Side-chain changes in a nanobody against a bacterial nucleotidyltransferase

The surface covered by the nanobody lay mainly on two helices of a bacterial nucleotidyltransferase, where nonpolar side chains sat beside glutamates. It extended onto loops near both ends of the target chain.

Target sequence: MKPIHTEEVQRILILLQLDAQRLMERIKKREKEYLHRFNISRTRSHFKDIFANRYEEISISTLKNISEEVIISADNFYTQADNLHWYFKQTEDMGVAAEDYCAKTICDIQAAYNTLTAFLRAEITGETE

Starting nanobody: QVQLVESGGGSAQPGGSLRLSCAVSGSNLNARLMGWFRQAPGKQRELVARIRKSRGSTNYADSVKGRFTISRDNGWNTVYLQSNSLKPEDSAVYYCNVYVLNLPEMTVYEYWGQGTQVTVSS

Computed backbone of the complex, before any changes:
Amino acid sequence: MKPIHTEEVQRILILLQLDAQRLMERIKKREKEYLHRFNISRTRSHFKDIFANRYEEISISTLKNISEEVIISADNFYTQADNLHWYFKQTEDMGVAAEDYCAKTICDIQAAYNTLTAFLRAEITGETE
Amino acid sequence: QVQLVESGGGSAQPGGSLRLSCAVSGSNLNARLMGWFRQAPGKQRELVARIRKSRGSTNYADSVKGRFTISRDNGWNTVYLQSNSLKPEDSAVYYCNVYVLNLPEMTVYEYWGQGTQVTVSS
């Protein structure tokens, strides 16, 4: 059984998996805390910390070495996370409607994350005969 | 609409074999990852085996390596799990899982089967 990628590509896939995992954890763990701070202090500065990621640092030339399904699923996941970040930057009222939107959107982000990690794990650990 | 139809489950004696099948309905599907998960009562669903369309690479849970073989038809419309040397701990509901890539929309869809019971006598 042989690994399907070079050591360098393997490390890129692992980095992407770790970055996605930490972003998902921050979104889920801190959602209520950060919405509460906005409703009390009317500040948005904490959202930048939640949505920070290293994906935007990965060059297009690096991405050419990974599969279509990983590229597309990563784009879907990070785009949905960015859409939630944009929602927080633009929304004037963070009441009940914002909480409902966040809960629904976080479920969608979780689904995109699960898809991305399924592809990443298959590509990282796959073996050929 | 995409539908997954599982078959081949049932009862077996220890050391016996079963062949599970999962037919994926739909025309022009671009399935990229197909696999089998299982869930025993009181336990979390766990990966059993996956096969990736790109290069045909496979992954197996350590508990089934050497005993189970995942495969597919030439058209990537059916995925199989040949389950040999069955043990009582292999008893579970087995679920088919498929990811389909839609390139025009740049989206991925995940599908799950309804599950098929495998029971190995203790």

All structures and outcomes here came from a structural model, so they are plausible predictions that no experiment has checked. Residues are numbered sequentially along each chain, without an antibody numbering scheme. Every change was made in the binder, and each variant was compared with the parent, the best design up to that point.

1. L33R replaced a CDR1 leucine that rested on target A118, F119 and A122. The variant was a far poorer predicted binder, and the model could not place it reliably. A long, charged side chain probably did not suit this nonpolar helix face.

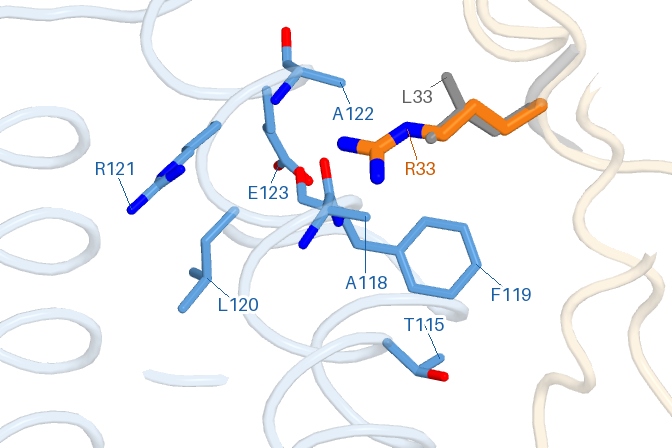
L33R overlaid on the parent's pose near target A118, F119 and A122, with the old side chain gray, the new one orange and target residues blue. Here and below, any dashes link polar atoms that lie close in one sampled model; some don't hold up in repeat predictions, and the text doesn't count them.

2. N59M/Y99A changed a CDR2 asparagine that hydrogen-bonded to target T125, including its backbone, and a CDR3 tyrosine lying against target T115, A118 and F119. A large predicted loss followed, with no dependable pose. Methionine lacks the amide and alanine lacks the ring, and either omission could have mattered.

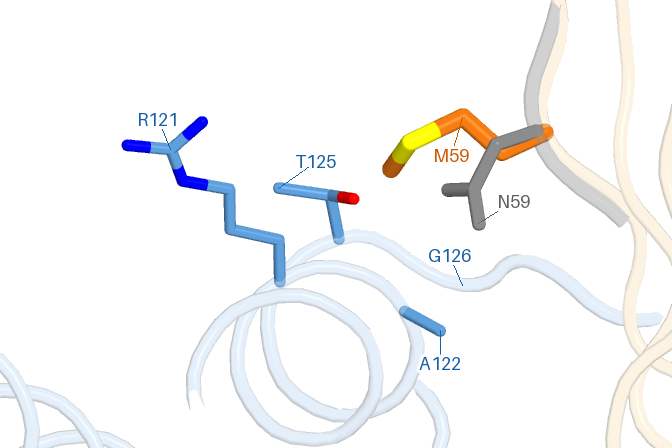
N59M on the parent's pose, beside target T125 and G126.

3. R52K/L101G altered a CDR2 arginine that formed salt bridges with target E69 and E123 and touched A122, along with a CDR3 leucine against target I72. Predicted binding fell sharply, and the placement became uncertain. Lysine kept the charge, whereas glycine removed a side chain and may have loosened CDR3, but the two effects were not separated.

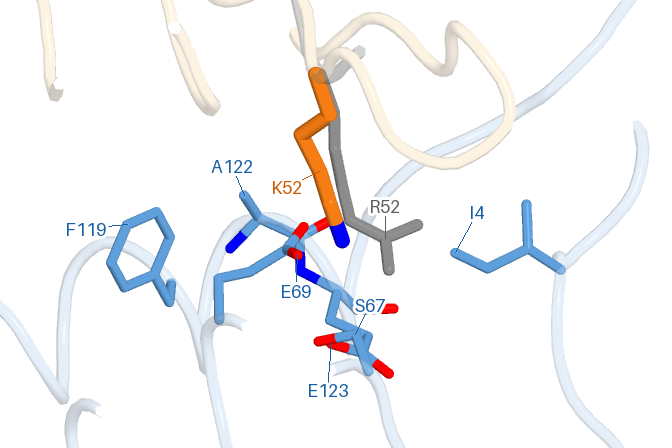
R52K on the parent's pose, near target E69, A122 and E123.

4. L33A/N59S shortened the leucine on target A118, F119 and A122 and the asparagine bonded to target T125. This was a much poorer predicted binder, with no settled binding mode. Either smaller side chain may have fallen short of its partners.

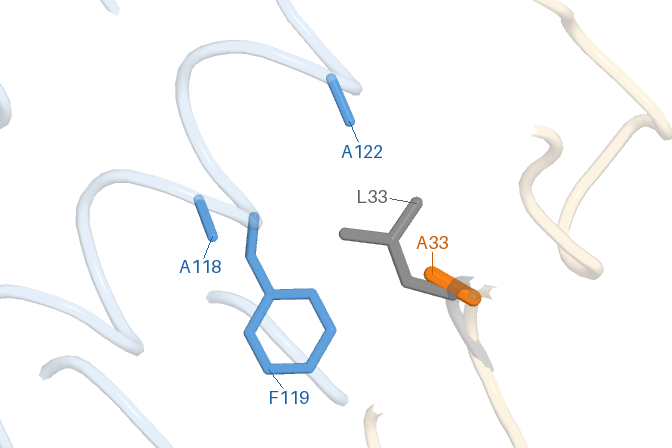
L33A on the parent's pose, facing target A118, F119 and A122.

5. L33F/T58H changed the same leucine and a CDR2 threonine whose backbone hydrogen-bonded to that of target E127. The predicted loss was large, and no trustworthy pose emerged. Histidine could in principle keep a backbone bond, so crowding by phenylalanine was a plausible but unproven cause.

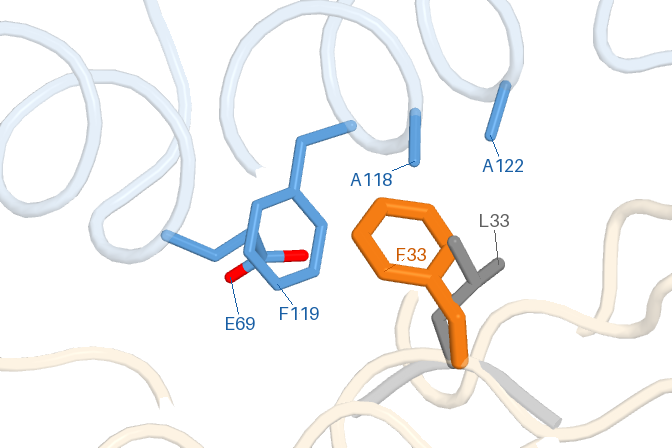
L33F on the parent's pose, near target A118, F119 and A122.

6. Y99M changed only the tyrosine covering target T115, A118 and F119. The result was a far poorer predicted binder that could not be docked with confidence. Being hydrophobic was apparently not enough here, and a flexible chain probably could not replace a broad, flat ring.

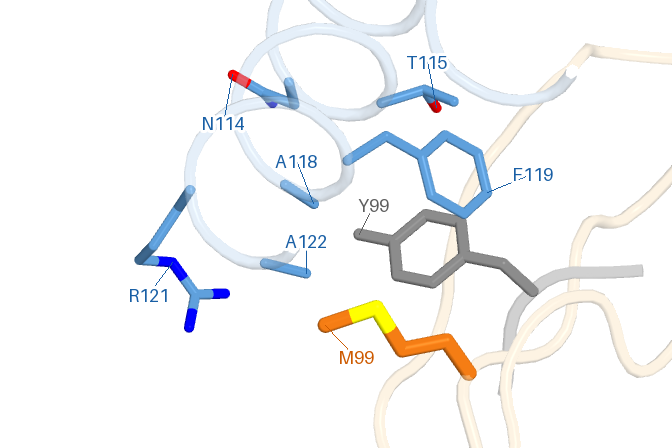
Y99M with target T115, A118 and F119.

7. R32S/L103R removed a CDR1 arginine salt-bridged to target E68 and E69 and replaced a CDR3 leucine that only grazed target E68 and I72. The pair brought a predicted gain and became the parent. S32 nestled against E69 and F119, R103 took over the salt bridge to E68, and binder T107 gained a hydrogen bond to target N76. Binder R52, S57 and L101 lost their packing on target A122, E127 and I72, respectively. The acidic edge may have been easier to reach from CDR3, though neither change was tested alone.

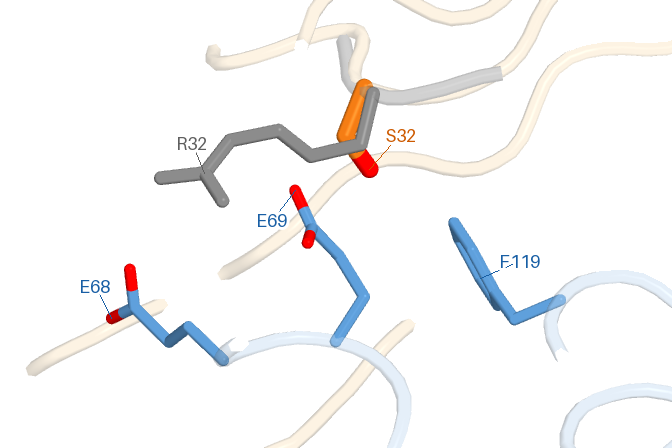
R32S with target E68, E69 and F119.

8. N59D/Y99L made the asparagine at target T125 acidic and replaced the ring on target T115, A118 and F119. Predicted binding was far weaker, and the model found no convincing arrangement. Leucine, like methionine, may have covered the patch poorly, while aspartate cannot donate a hydrogen bond as the amide can.

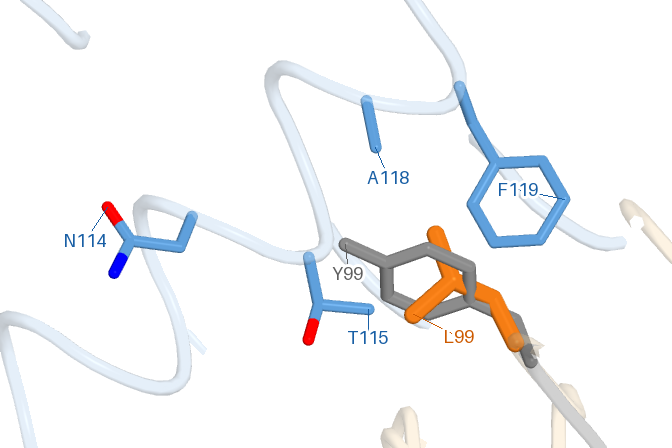
Y99L on the parent's pose, against target T115, A118 and F119.

9. M106L changed a CDR3 methionine in contact with target I72. This variant was a better predicted binder and was carried forward. L106 also lay against I72, while binder T107 lost its hydrogen bond to target N76. The contacts did not explain the gain, although a less flexible side chain might cost less to hold in place.

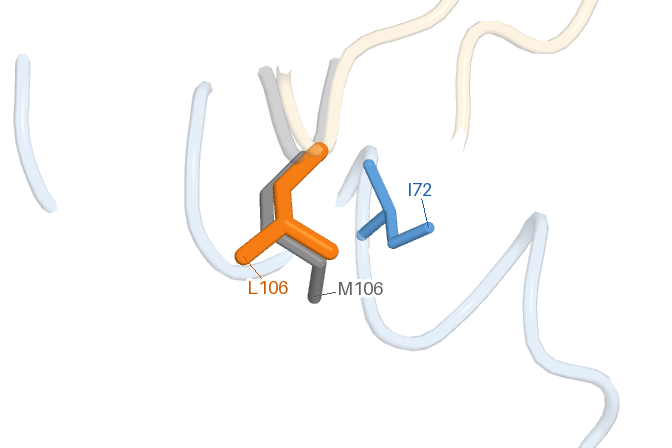
M106L beside target I72.

10. L101I exchanged a leucine, by then resting on target E68 and E69, for its isomer. The outcome was a predicted loss. I101 touched E69 and I72 instead, and binder S32 no longer packed against E69. Branching closer to the backbone may have disturbed the local fit.

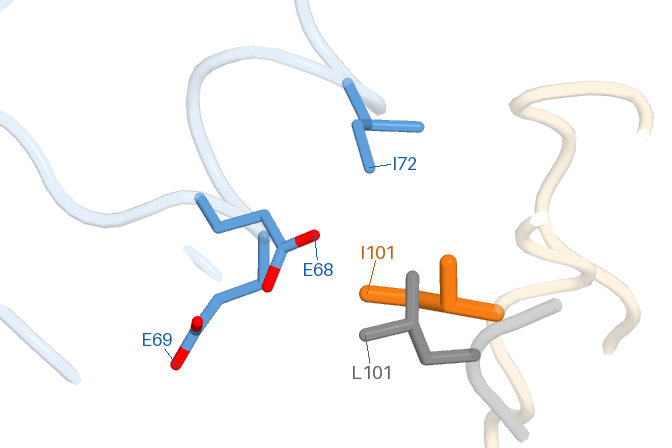
L101I with target E68, E69 and I72.

11. S57R/Y99Q changed a CDR2 serine against target I4 and G126, together with the tyrosine on target T115, A118 and F119. A much poorer predicted binder resulted, without a reliable pose. Losing the ring could have been enough, given Y99M, but the bulky arginine may have contributed.

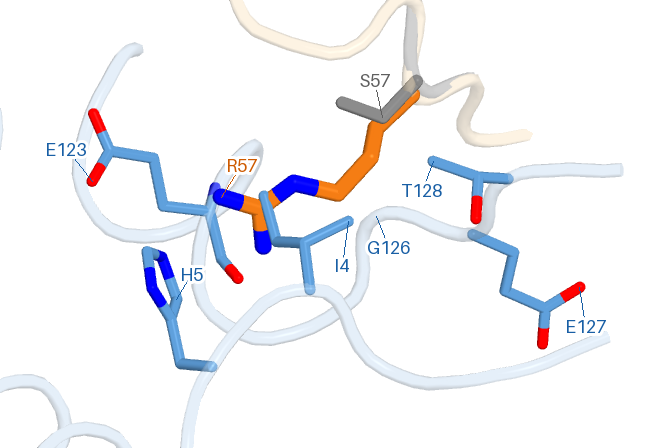
S57R on the parent's pose, near target I4, G126 and E127.

12. S32T/Y99F added a methyl group to the serine beside target E69 and F119 and removed the hydroxyl from the tyrosine on target T115, A118 and F119. Predicted binding was essentially unchanged, so the parent stayed. T32 hydrogen-bonded to E69 but no longer packed on F119, and F99 kept the tyrosine's contacts. This suggested that the ring mattered more than its hydroxyl.

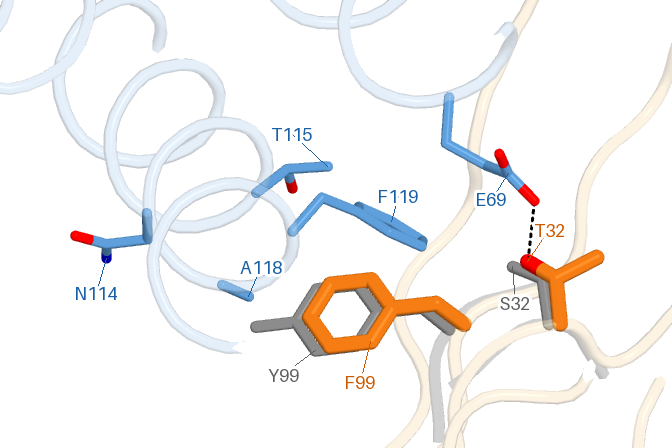
S32T/Y99F with target E69, T115, A118 and F119.

13. S32Q/R55G lengthened the serine at target E69 and F119 and removed a CDR2 arginine that lay on target I4 and hydrogen-bonded to its backbone. The predicted loss was large. The nanobody shifted, leaving Q32 only brushing E69 and F119, and G55 without lasting target contact. Crowding at 32, a lost anchor at 55, or both could have been responsible.

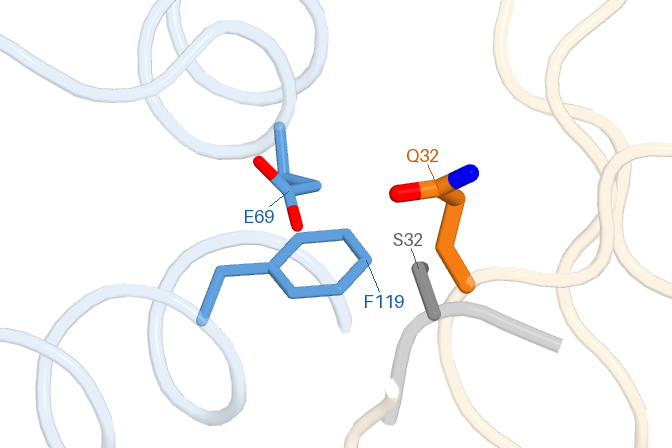
S32Q near target E69 and F119.

14. L33F/Y99I changed the leucine and tyrosine that shared target A118 and F119. This too was a far poorer predicted binder, and its position was uncertain. Moving the ring from 99 to 33 apparently did not preserve the fit to the helix.

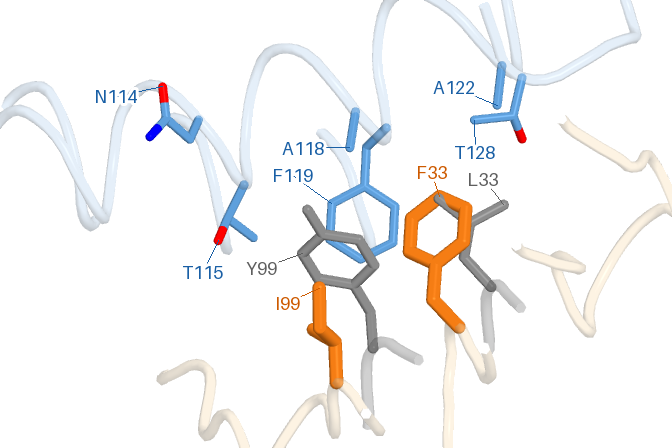
L33F/Y99I with target T115, A118, F119 and A122.

15. R52L/T107R replaced the arginine salt-bridged to target E69 and E123 and a CDR3 threonine at the margin of target I72. The variant was a better predicted binder and became the parent. L52 settled against F119, A122 and E123, while R107 only skimmed I72 and N76. Binder R55 traded its hydrogen bond to the backbone of target I4 for a salt bridge with E123, and binder S57 regained contact with target E127. Leucine may have extended the nonpolar contact while R55 met the charge, but a contribution from R107 could not be excluded.

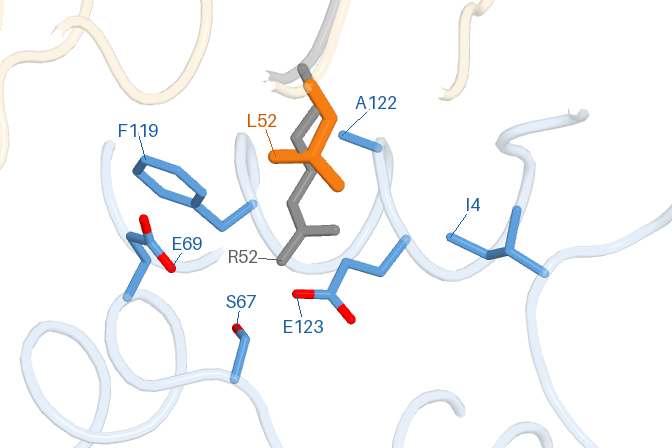
R52L with target E69, F119, A122 and E123.

16. L52Q/T58R changed the new leucine on target F119, A122 and E123 and the threonine joined by its backbone to target E127. There was no clear predicted gain or loss, and the parent was kept. Q52 gave up F119 and A122 but hydrogen-bonded to E123, and R58 retained the backbone bond. Binder S54 gained a hydrogen bond to target E69 as binder L101 lost contact with it. Polar bonds may have offset the lost packing.

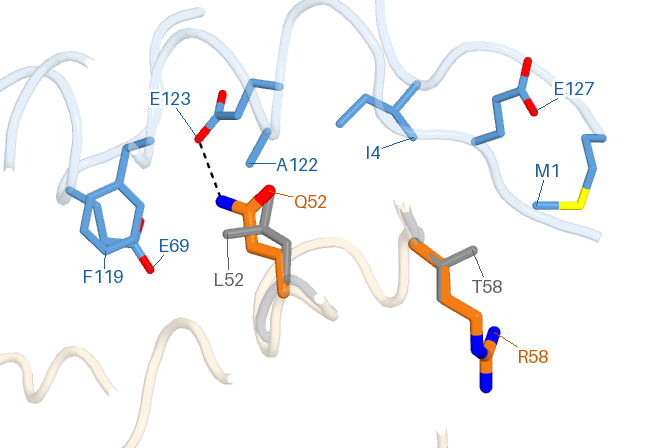
L52Q/T58R with target F119, A122, E123 and E127.

17. S57R/L106P changed the serine against target I4, G126 and E127 and the leucine that by then only brushed target I72. The result was a poorer predicted binder. R57 reached target H5 and hydrogen-bonded to the backbones of E123 and G126, and P106 packed on I72. Binder R55 moved from target I4 to P3, and binder I51 touched target E129. The added contacts did not account for the loss, which might have come from rearrangement around CDR2 or from proline constraining CDR3.

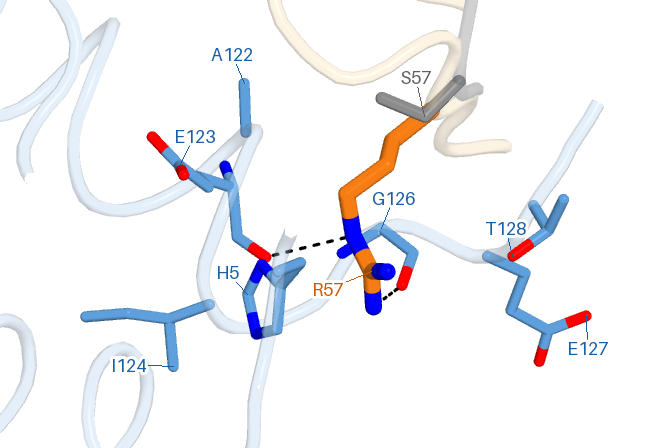
S57R with target H5, E123, G126 and E127.

The best design was variant 15, carrying R32S/R52L/L103R/M106L/T107R. It was a far better predicted binder than the starting nanobody, and its interface was modelled with confidence.

Final nanobody: QVQLVESGGGSAQPGGSLRLSCAVSGSNLNASLMGWFRQAPGKQRELVARILKSRGSTNYADSVKGRFTISRDNGWNTVYLQSNSLKPEDSAVYYCNVYVLNRPELRVYEYWGQGTQVTVSS

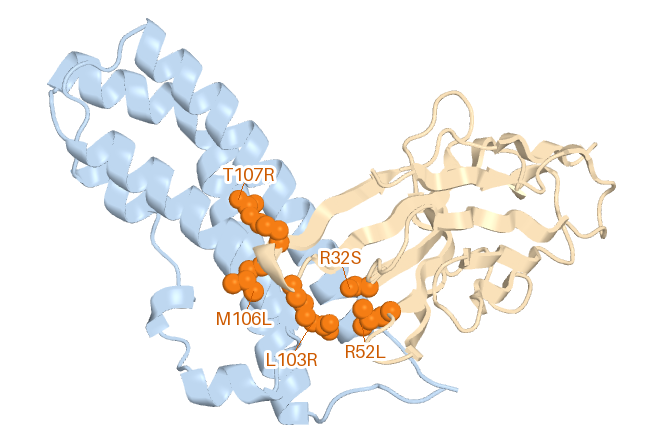
The final complex, with the target pale blue, the binder pale orange and side chains that differ from the start as orange spheres.

The predictions favored a closely fitted nonpolar center on target T115, A118, F119 and A122. This meant leucine at binder position 33 and an aromatic ring at 99, with R50 and V108 also in contact, though those two were never varied. At 52, leucine or glutamine served in the later designs, and no positive charge was needed.

Around that center, the favored designs had a small hydroxyl side chain at binder 32 beside target E69, leucine at 101 and 106, and arginines at 103 and 55 facing target E68 and E123. They kept a small S57 against the target's terminal loops and N59 bonded to target T125, although these were only ever changed in pairs. Position 58 bound target E127 through its backbone and accepted threonine or arginine.

The clearest things to avoid, on these predictions, were arginine at 33, a nonaromatic residue at 99 and isoleucine at 101. Variants with a smaller or larger residue at 33, glutamine at 32, glycine at 55 or 101, arginine at 57 or proline at 106 were also poorer predicted binders, but each carried a second change that could have been the cause.